Nanobody replacements against an HxlR family transcriptional regulator

The target was an HxlR family transcriptional regulator from Bacteroidota. The site was mostly helical, with a short loop and a little strand, and mixed hydrophobic side chains with charged ones.

Target sequence: MPVVIACRQNMIAIQDTLDVISGKWRIPIIVCLTMRPELSFTELKEELVYISAKVLSAELRFMEENNLVSREVKKTTTLTVKYSLTAYGRTLERLLFSLMDWGLTHRVQITGKQALEVSNEDYINALRANLPPVVPGIV

Starting nanobody (VHH): QVQLQESGGGLVQAGGSLRLSCAASGNISSINAYGWYRQAPGKEREFVAGINLLGTGYADSVKGRFTISRDNAKNTVYLQMNSLKPEDTAVYYCAAGESLSGLDYWGQGTQVTVSS

Predicted starting complex, target first:
Amino acid sequence: MPVVIACRQNMIAIQDTLDVISGKWRIPIIVCLTMRPELSFTELKEELVYISAKVLSAELRFMEENNLVSREVKKTTTLTVKYSLTAYGRTLERLLFSLMDWGLTHRVQITGKQALEVSNEDYINALRANLPPVVPGIV
Amino acid sequence: QVQLQESGGGLVQAGGSLRLSCAASGNISSINAYGWYRQAPGKEREFVAGINLLGTGYADSVKGRFTISRDNAKNTVYLQMNSLKPEDTAVYYCAAGESLSGLDYWGQGTQVTVSS
Repeated sequence: MPVVIACRQNMIAIQDTLDVISGKWRIPIIVCLTMRPELSFTELKEELVYISAKVLSAELRFMEENNLVSREVKKTTTLTVKYSLTAYGRTLERLLFSLMDWGLTHRVQITGKQALEVSNEDYINALRANLPPVVPGIV
Repeated sequence: QVQLQESGGGLVQAGGSLRLSCAASGNISSINAYGWYRQAPGKEREFVAGINLLGTGYADSVKGRFTISRDNAKNTVYLQMNSLKPEDTAVYYCAAGESLSGLDYWGQGTQVTVSS
């Protein structure tokens, strides 16, 4: 395949990723769902300050249609609907980590100051230790 | 082949504090998430706190009182429990896996009893 065609196909793959994770609420919703085994609609809405019920419902439907989120009716004392990430949806966790890691590095690059306080910093540093340097030389 | 060993449980007065520890050993390279769960007598096991690649999460009943943290050098996860209430009385379990919805490994549990 010619280099121009191969570059275009790689850009299409990147665009497909952005279509899934872009928007004001997509990443915040996915992050909430990574932080608890399952969440009700009400619990999600409370975690996502200022999201409307209409927007949250539309986002969850999109994610369900894309096999990122599963919706389960639980029968306890009352009928409760719970949302969780599918096995496929959980694969986004490492992508979001890479975005966060780059963003923390970028903030230091721009401000010259220590990165934002983050949870799990020791774990993040251990994971970084198993990766190649972010900047291969100073080119 | 991951082994999890909880410690730090015990009897404490209401309003008091305890710190639970969970030491992980074995083939832990694929472990990205740790969780604390609890089970009171006659109740189902419930999520308490979790830590993953992106941060920490808490059940509403413990938010603001409990803090999960991790020491990578010791492969140990902690649960700091402050302002304890009698309803926090339960067996507390440490769990680990690739994600907080995929916790495959479980400890044997440690008893926490909060007296009024």

Every structure and binding outcome here was computed, not measured. Numbering runs sequentially along each chain and follows no antibody scheme.

In the starting model, the binder's CDR2 placed Leu53 against target Phe97 and Tyr123, and Leu54 against target Thr34, Leu96 and Phe97. In CDR3, Leu100 rested on target Met35, while Ser99 and Ser101 met target Arg90. Each round altered the baseline, meaning the best binder so far, and its replacements were carried forward only where I say so.

Round 1. With leucine in place of Asn32, tyrosine in place of Gly57 and histidine in place of Leu100, predicted binding was far poorer. Binder Gly57 had grazed target Met35, and Leu100 had leaned on it. The variant could not be placed reliably, so crowding near that methionine is only my inference.

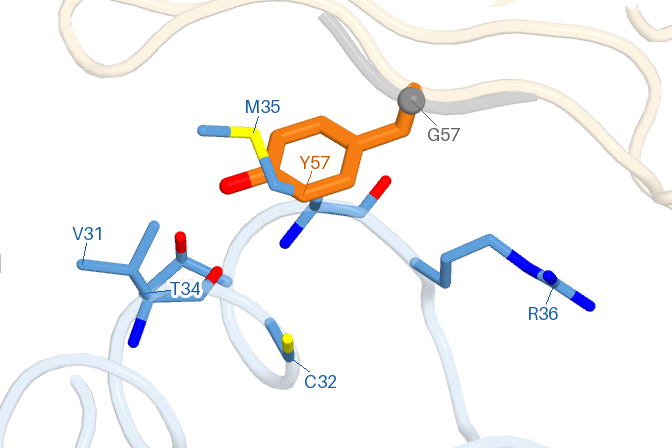
Tyrosine in place of Gly57, laid onto the baseline pose near target Thr34, Met35 and Arg36, with the old residue gray, the new one orange and the target blue. These views use one predicted model apiece and draw its polar contacts as dashes; a bond that most other predictions lack is treated as absent in the text.

Round 2. The way I read the prediction, asparagine in place of Gly55, isoleucine in place of Thr56 and arginine in place of Tyr58 were a large loss. Binder Tyr58 had hydrogen-bonded through its backbone to target Arg36, and the other two had brushed target Met35. One arginine beside another may have been repelled, but no dependable pose emerged to check that.

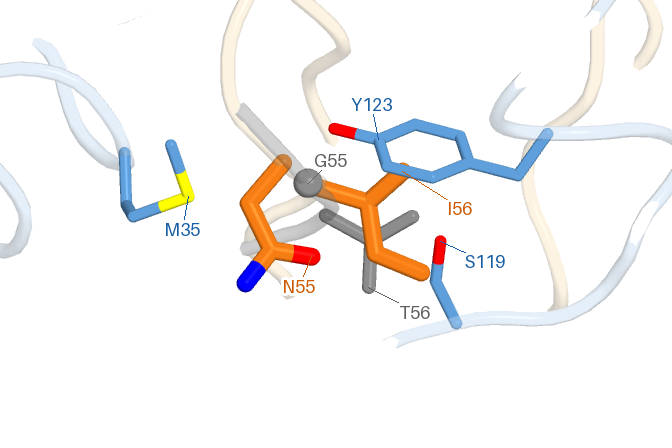
Asparagine in place of Gly55 and isoleucine in place of Thr56, with target Met35, Ser119 and Tyr123.

Round 3. For tyrosine in place of Ile31, the model expected binding to hold about level. This CDR1 position went from skimming target Tyr123 to having no consistent partner, and the pose shifted. It seemed to contribute little with either side chain.

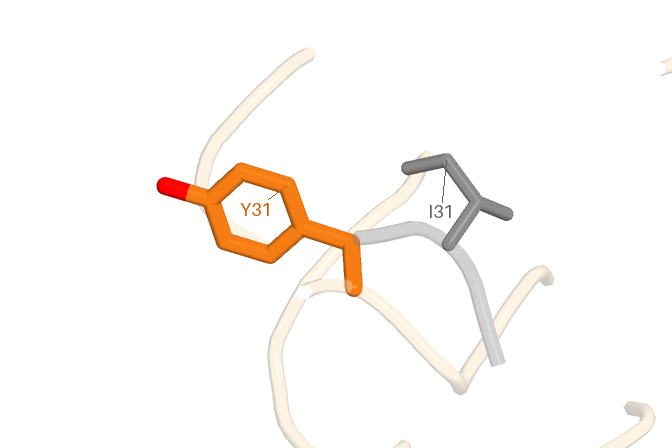
Tyrosine in place of Ile31, with no target residue near enough to draw.

Round 4. Taken together, aspartate in place of Asn32, isoleucine in place of Leu53 and phenylalanine in place of Leu54 appeared to disfavor modelled binding strongly. Both binder leucines had lain against target Phe97, while Asn32 had hardly reached the target. With the new pose uncertain, I could not assign blame.

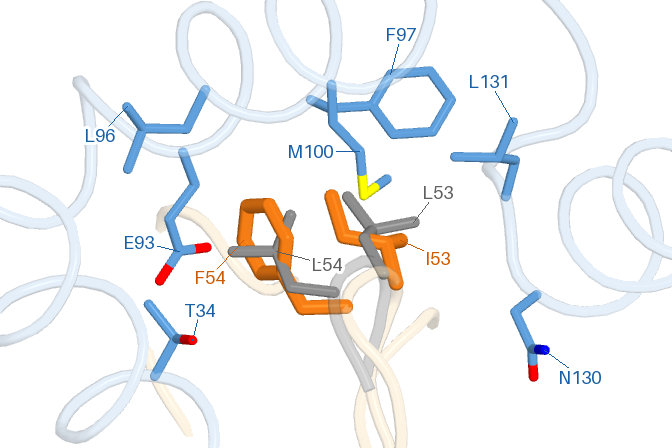
Phenylalanine in place of Leu54 and isoleucine in place of Leu53, with target Thr34, Leu96, Phe97 and Met100.

Round 5. With glutamine in place of Asn52, phenylalanine in place of Leu100 and isoleucine in place of Ser101, the target was predicted to find the binder a far looser partner. Binder Asn52 had hydrogen-bonded to target Thr34, including its backbone, and to Glu93. Glutamine's extra carbon may have misplaced the amide, though there was no trustworthy pose and CDR3 had changed too.

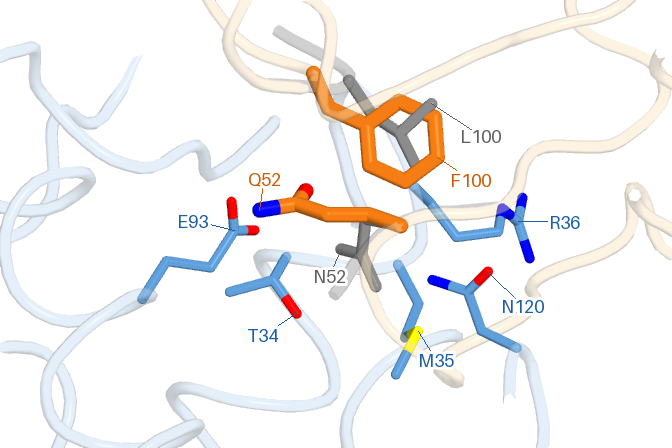
Glutamine in place of Asn52 and phenylalanine in place of Leu100, laid onto the baseline pose near target Thr34, Met35, Arg36 and Glu93.

Round 6. With aspartate in place of Ser29, phenylalanine in place of Leu54 and arginine in place of Ser101, computed binding was much poorer. Binder Ser29 had lacked a regular contact, and Ser101 had sat against target Arg90. Repulsion between arginines was conceivable, but the pose was too uncertain to reveal a cause.

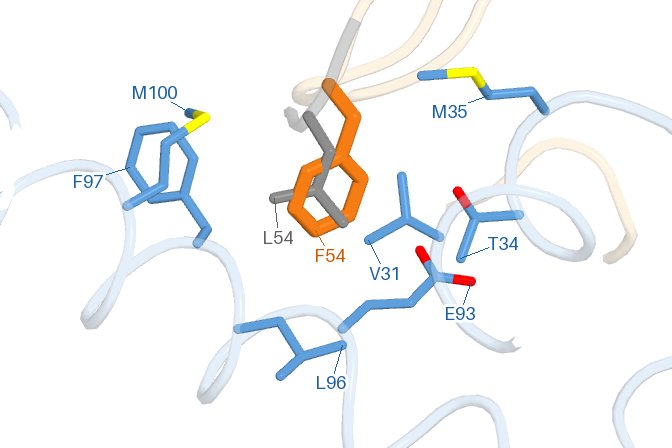
Phenylalanine in place of Leu54, with target Val31, Thr34, Leu96 and Phe97.

Round 7. As I saw it, arginine in place of Leu53, phenylalanine in place of Leu54 and aspartate in place of Gly102 were a predicted gain, and they entered the baseline. Binder Arg53 kept target Phe97, traded Tyr123 for Met100 and formed a salt bridge with Asp101. Arginine suits such a border, since its stem can cover hydrophobic surface while its tip reaches an acid. Binder Phe54 retained the leucine's partners and added target Val31, Met35 and Met100, suggesting a better-filled patch, while Asp102 just reached target Arg90. Phe54 had also appeared in two heavy losses, so the credit belonged to the combination.

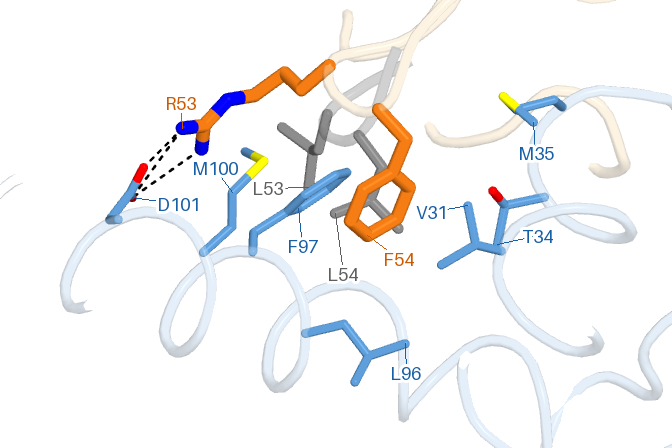
Phenylalanine in place of Leu54 and arginine in place of Leu53, with target Val31, Phe97, Met100 and Asp101.

Round 8. For phenylalanine in place of Leu100, serine in place of Asp102 and methionine in place of Leu103, the model expected binding to fall. Binder Phe100 spread beyond target Met35 to Thr34, Arg36 and Pro37. Binder Ser102 lost the faint contact with target Arg90, and position 103 stayed off the interface. Removing an acid near that arginine may have outweighed the wider contact, or the ring may have fitted awkwardly.

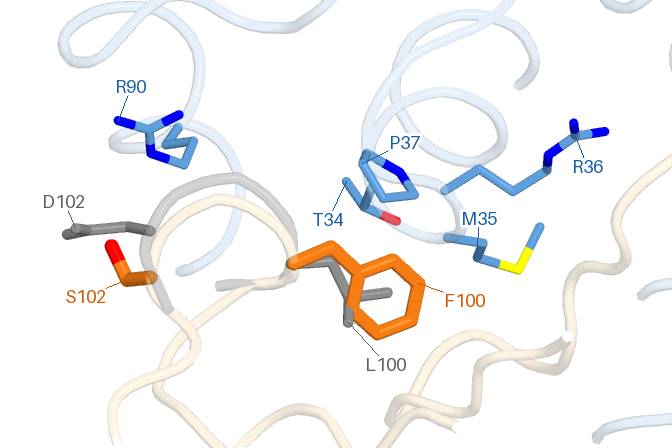
Phenylalanine in place of Leu100 and serine in place of Asp102, with target Thr34 through Pro37 and Arg90.

Round 9. Taken on its own, isoleucine in place of Leu100 appeared to favor predicted binding, and it joined the baseline. Where leucine had met only target Met35, isoleucine also nestled against Thr34, Arg36 and Pro37. The two are the same size, so I inferred that branching nearer the backbone better matched this spot, where a helix gives way to a loop.

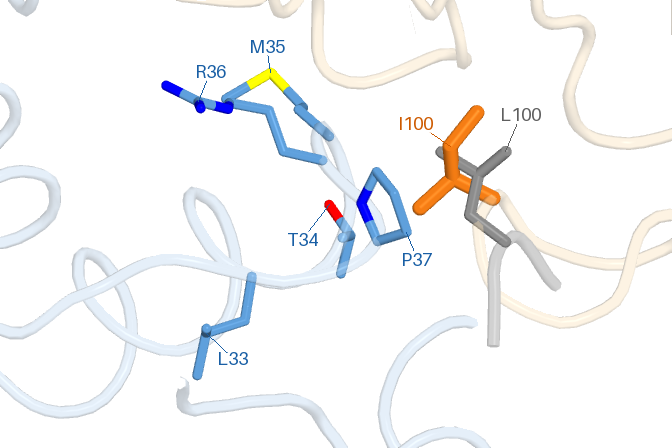
Isoleucine in place of Leu100, with target Leu33 through Pro37.

Round 10. With glutamate in place of Arg53, arginine in place of Gly55 and leucine in place of Gly57, the binder was modelled as a much looser partner. No reliable pose remained. An acid at binder position 53 could not keep the salt bridge to target Asp101, and enlarging two glycines beside target Met35 may have added crowding.

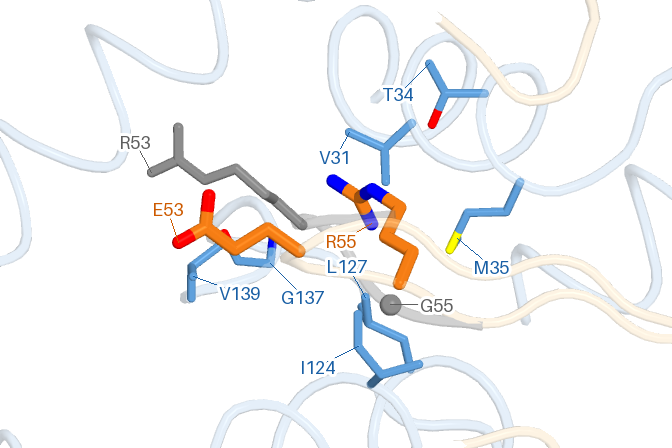
Arginine in place of Gly55 and glutamate in place of Arg53, laid onto the baseline pose near target Val31, Thr34, Met35 and Ile124.

Round 11. With alanine in place of Gly55, tyrosine in place of Ser99 and threonine in place of Ile100, expected binding was far poorer. The model found no convincing placement. Threonine kept isoleucine's branching but offered less hydrophobic surface to target Met35 and Pro37, a plausible cost, though either enlarged residue could also have been responsible.

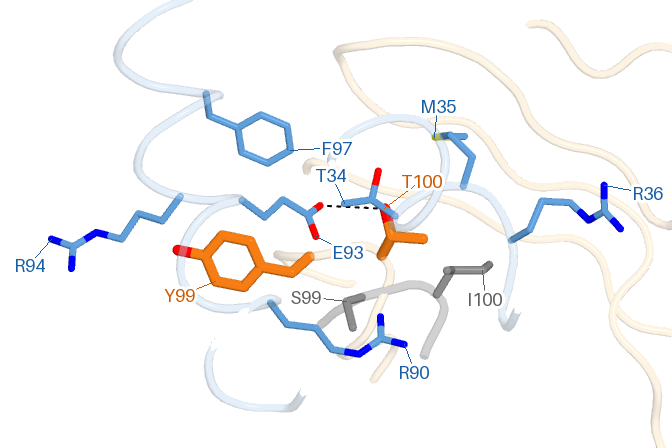
Threonine in place of Ile100 and tyrosine in place of Ser99, with target Met35, Arg36, Arg90 and Glu93.

Round 12. To my eye, methionine in place of Thr56, threonine in place of Ser99 and lysine in place of Ser101 were a gain for computed binding, and all were kept. Binder Thr99 pressed against target Arg90 and Glu93, which serine had by then only skimmed. Binder Lys101 added target Pro37 and Ser84 while staying against Arg90 despite their like charges. The binder's unchanged Asp102 gained a salt bridge to that arginine, perhaps offsetting the repulsion. Met56 merely brushed target Met35, so I suspected CDR3 mattered more, although nothing isolated it.

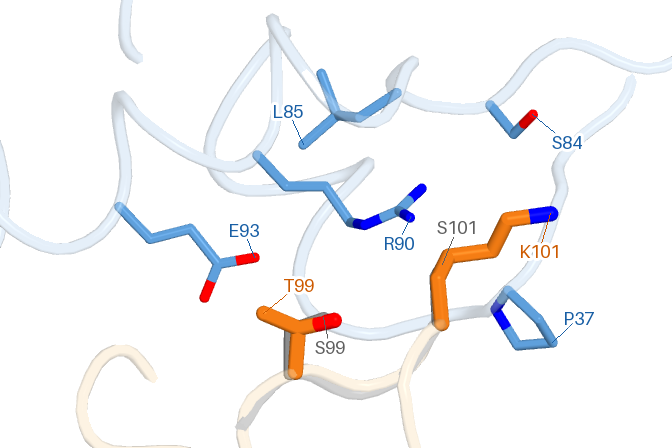
Lysine in place of Ser101 and threonine in place of Ser99, with target Pro37, Ser84, Arg90 and Glu93.

Round 13. For valine in place of Gly57, the model expected binding to fall steeply. The glycine had only lightly touched target Met35 and Arg36, yet this lone replacement left no credible pose. Probably there was no room for valine, or the loop needed glycine's backbone freedom. Either reading also fitted the tyrosine and leucine tried there.

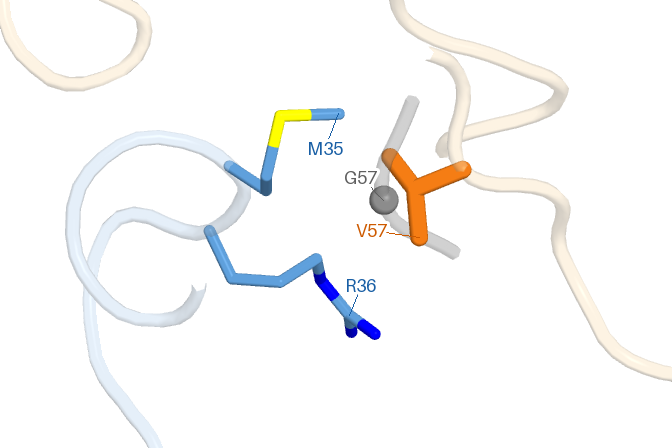
Valine in place of Gly57, with target Met35 and Arg36.

Round 14. By itself, leucine in place of Thr99 appeared to disfavor modelled binding. Leucine still lay against target Arg90 and Glu93, but binder Ile100 lost its packing with target Thr34, as did binder Lys101 with target Arg90. The bigger side chain seemingly nudged its neighbors out of position.

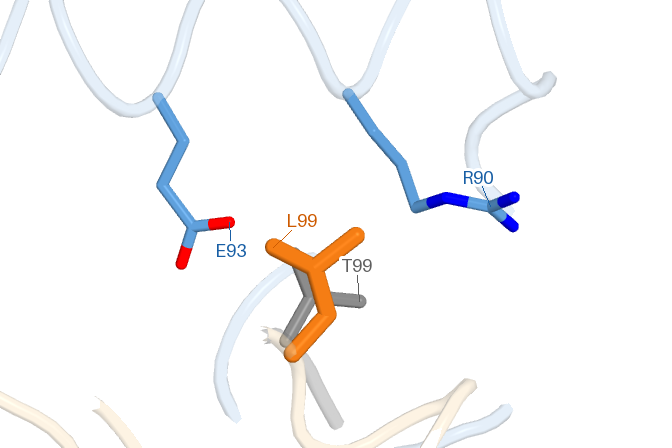
Leucine in place of Thr99, with target Arg90 and Glu93.

Round 15. With serine in place of Thr99, leucine in place of Ile100 and leucine in place of Asp102, the target was expected to find the binder a far looser partner. Two replacements restored starting residues, and the third removed the acid that paired with target Arg90. Lacking a firm pose, I could not separate their costs.

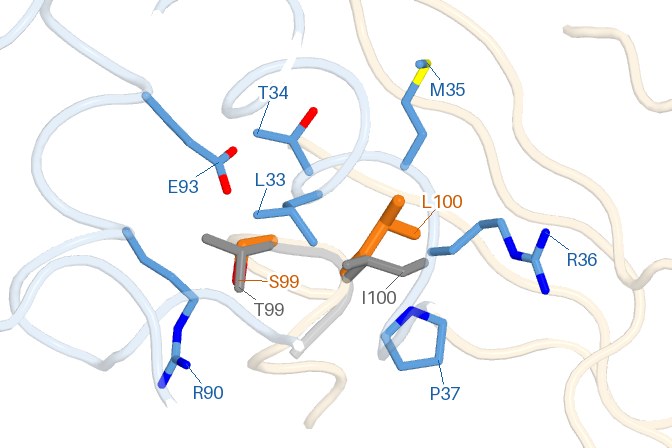
Leucine in place of Ile100 and serine in place of Thr99, laid onto the baseline pose near target Met35, Pro37, Arg90 and Glu93.

Round 16. With serine in place of Asn52, isoleucine in place of Arg53 and serine in place of Lys101, predicted binding was much poorer. The old side chains had supplied hydrogen bonds to target Thr34, the salt bridge to Asp101 and packing around Pro37. Shorter ones probably could not maintain all that, though the new pose was unresolved.

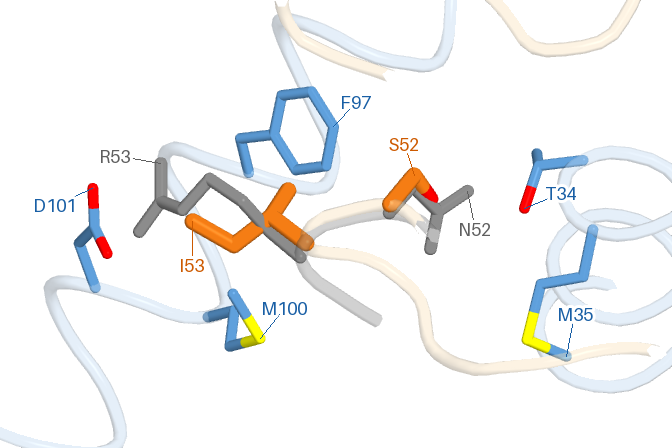
Isoleucine in place of Arg53 and serine in place of Asn52, laid onto the baseline pose near target Thr34, Phe97, Met100 and Asp101.

Round 17. In my reading, threonine in place of Tyr58, valine in place of Ala59 and glutamate in place of Ile100 were a large predicted loss. All three binder positions had bordered target Arg36. Glutamate might have paired with it, but no settled pose appeared. Putting a charge into isoleucine's largely hydrophobic seat was one possible reason.

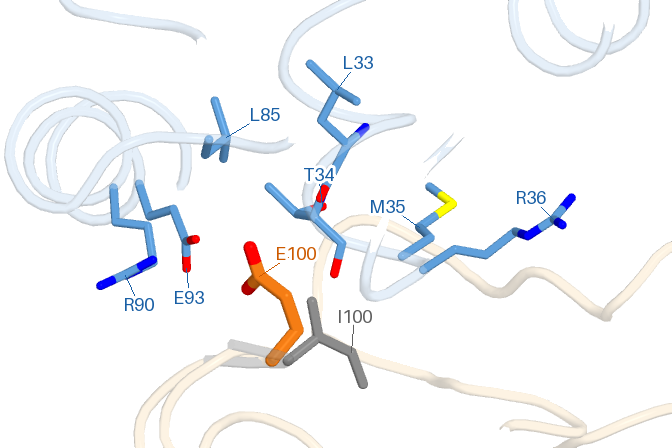
Glutamate in place of Ile100, with target Thr34, Met35, Arg36 and Arg90.

The best design overall came from round 12. It carried Arg53, Phe54, Met56, Thr99, Ile100, Lys101 and Asp102, had a confidently modelled interface and was predicted to bind far better than the start.

Final sequence: QVQLQESGGGLVQAGGSLRLSCAASGNISSINAYGWYRQAPGKEREFVAGINRFGMGYADSVKGRFTISRDNAKNTVYLQMNSLKPEDTAVYYCAAGETIKDLDYWGQGTQVTVSS

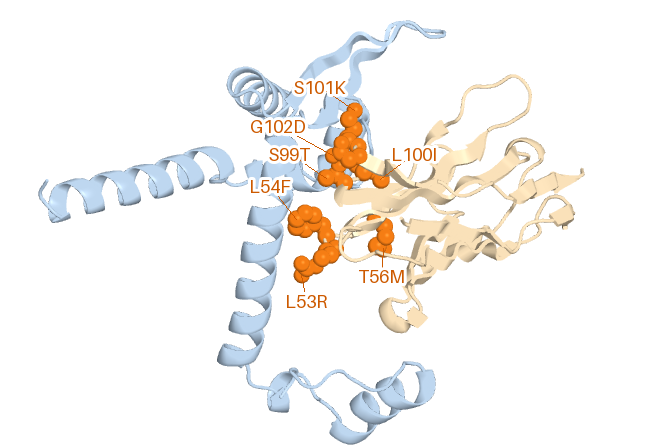
The whole final complex, with the target pale blue, the binder pale orange and side chains that differ from the start as orange spheres.

For this target, the predictions favored a CDR2 with an aromatic ring at 54 on the target's Val31, Leu96, Phe97 and Met100 patch, together with arginine at 53 reaching target Asp101. In CDR3 they favored isoleucine at 100 against target Thr34 through Pro37, the only gain traced to a single replacement. Around target Arg90 they preferred a compact threonine at 99, lysine at 101 and an acid at 102 as a set.

The favored binder also kept the hydrogen bonds from Asn52 to target Thr34 and from the Tyr58 backbone to target Arg36. Its framework, never varied, set Phe47 against target Arg36 and Pro37, with salt bridges from Asp60 to target Arg36 and from Lys63 to target Glu47. The predictions argued most directly against bulk at binder Gly57 and leucine at 99. Less certainly, because those replacements came in groups, they argued against replacing Asn52 or Gly55, removing the charges at 53 or 102, and putting polar side chains at 100.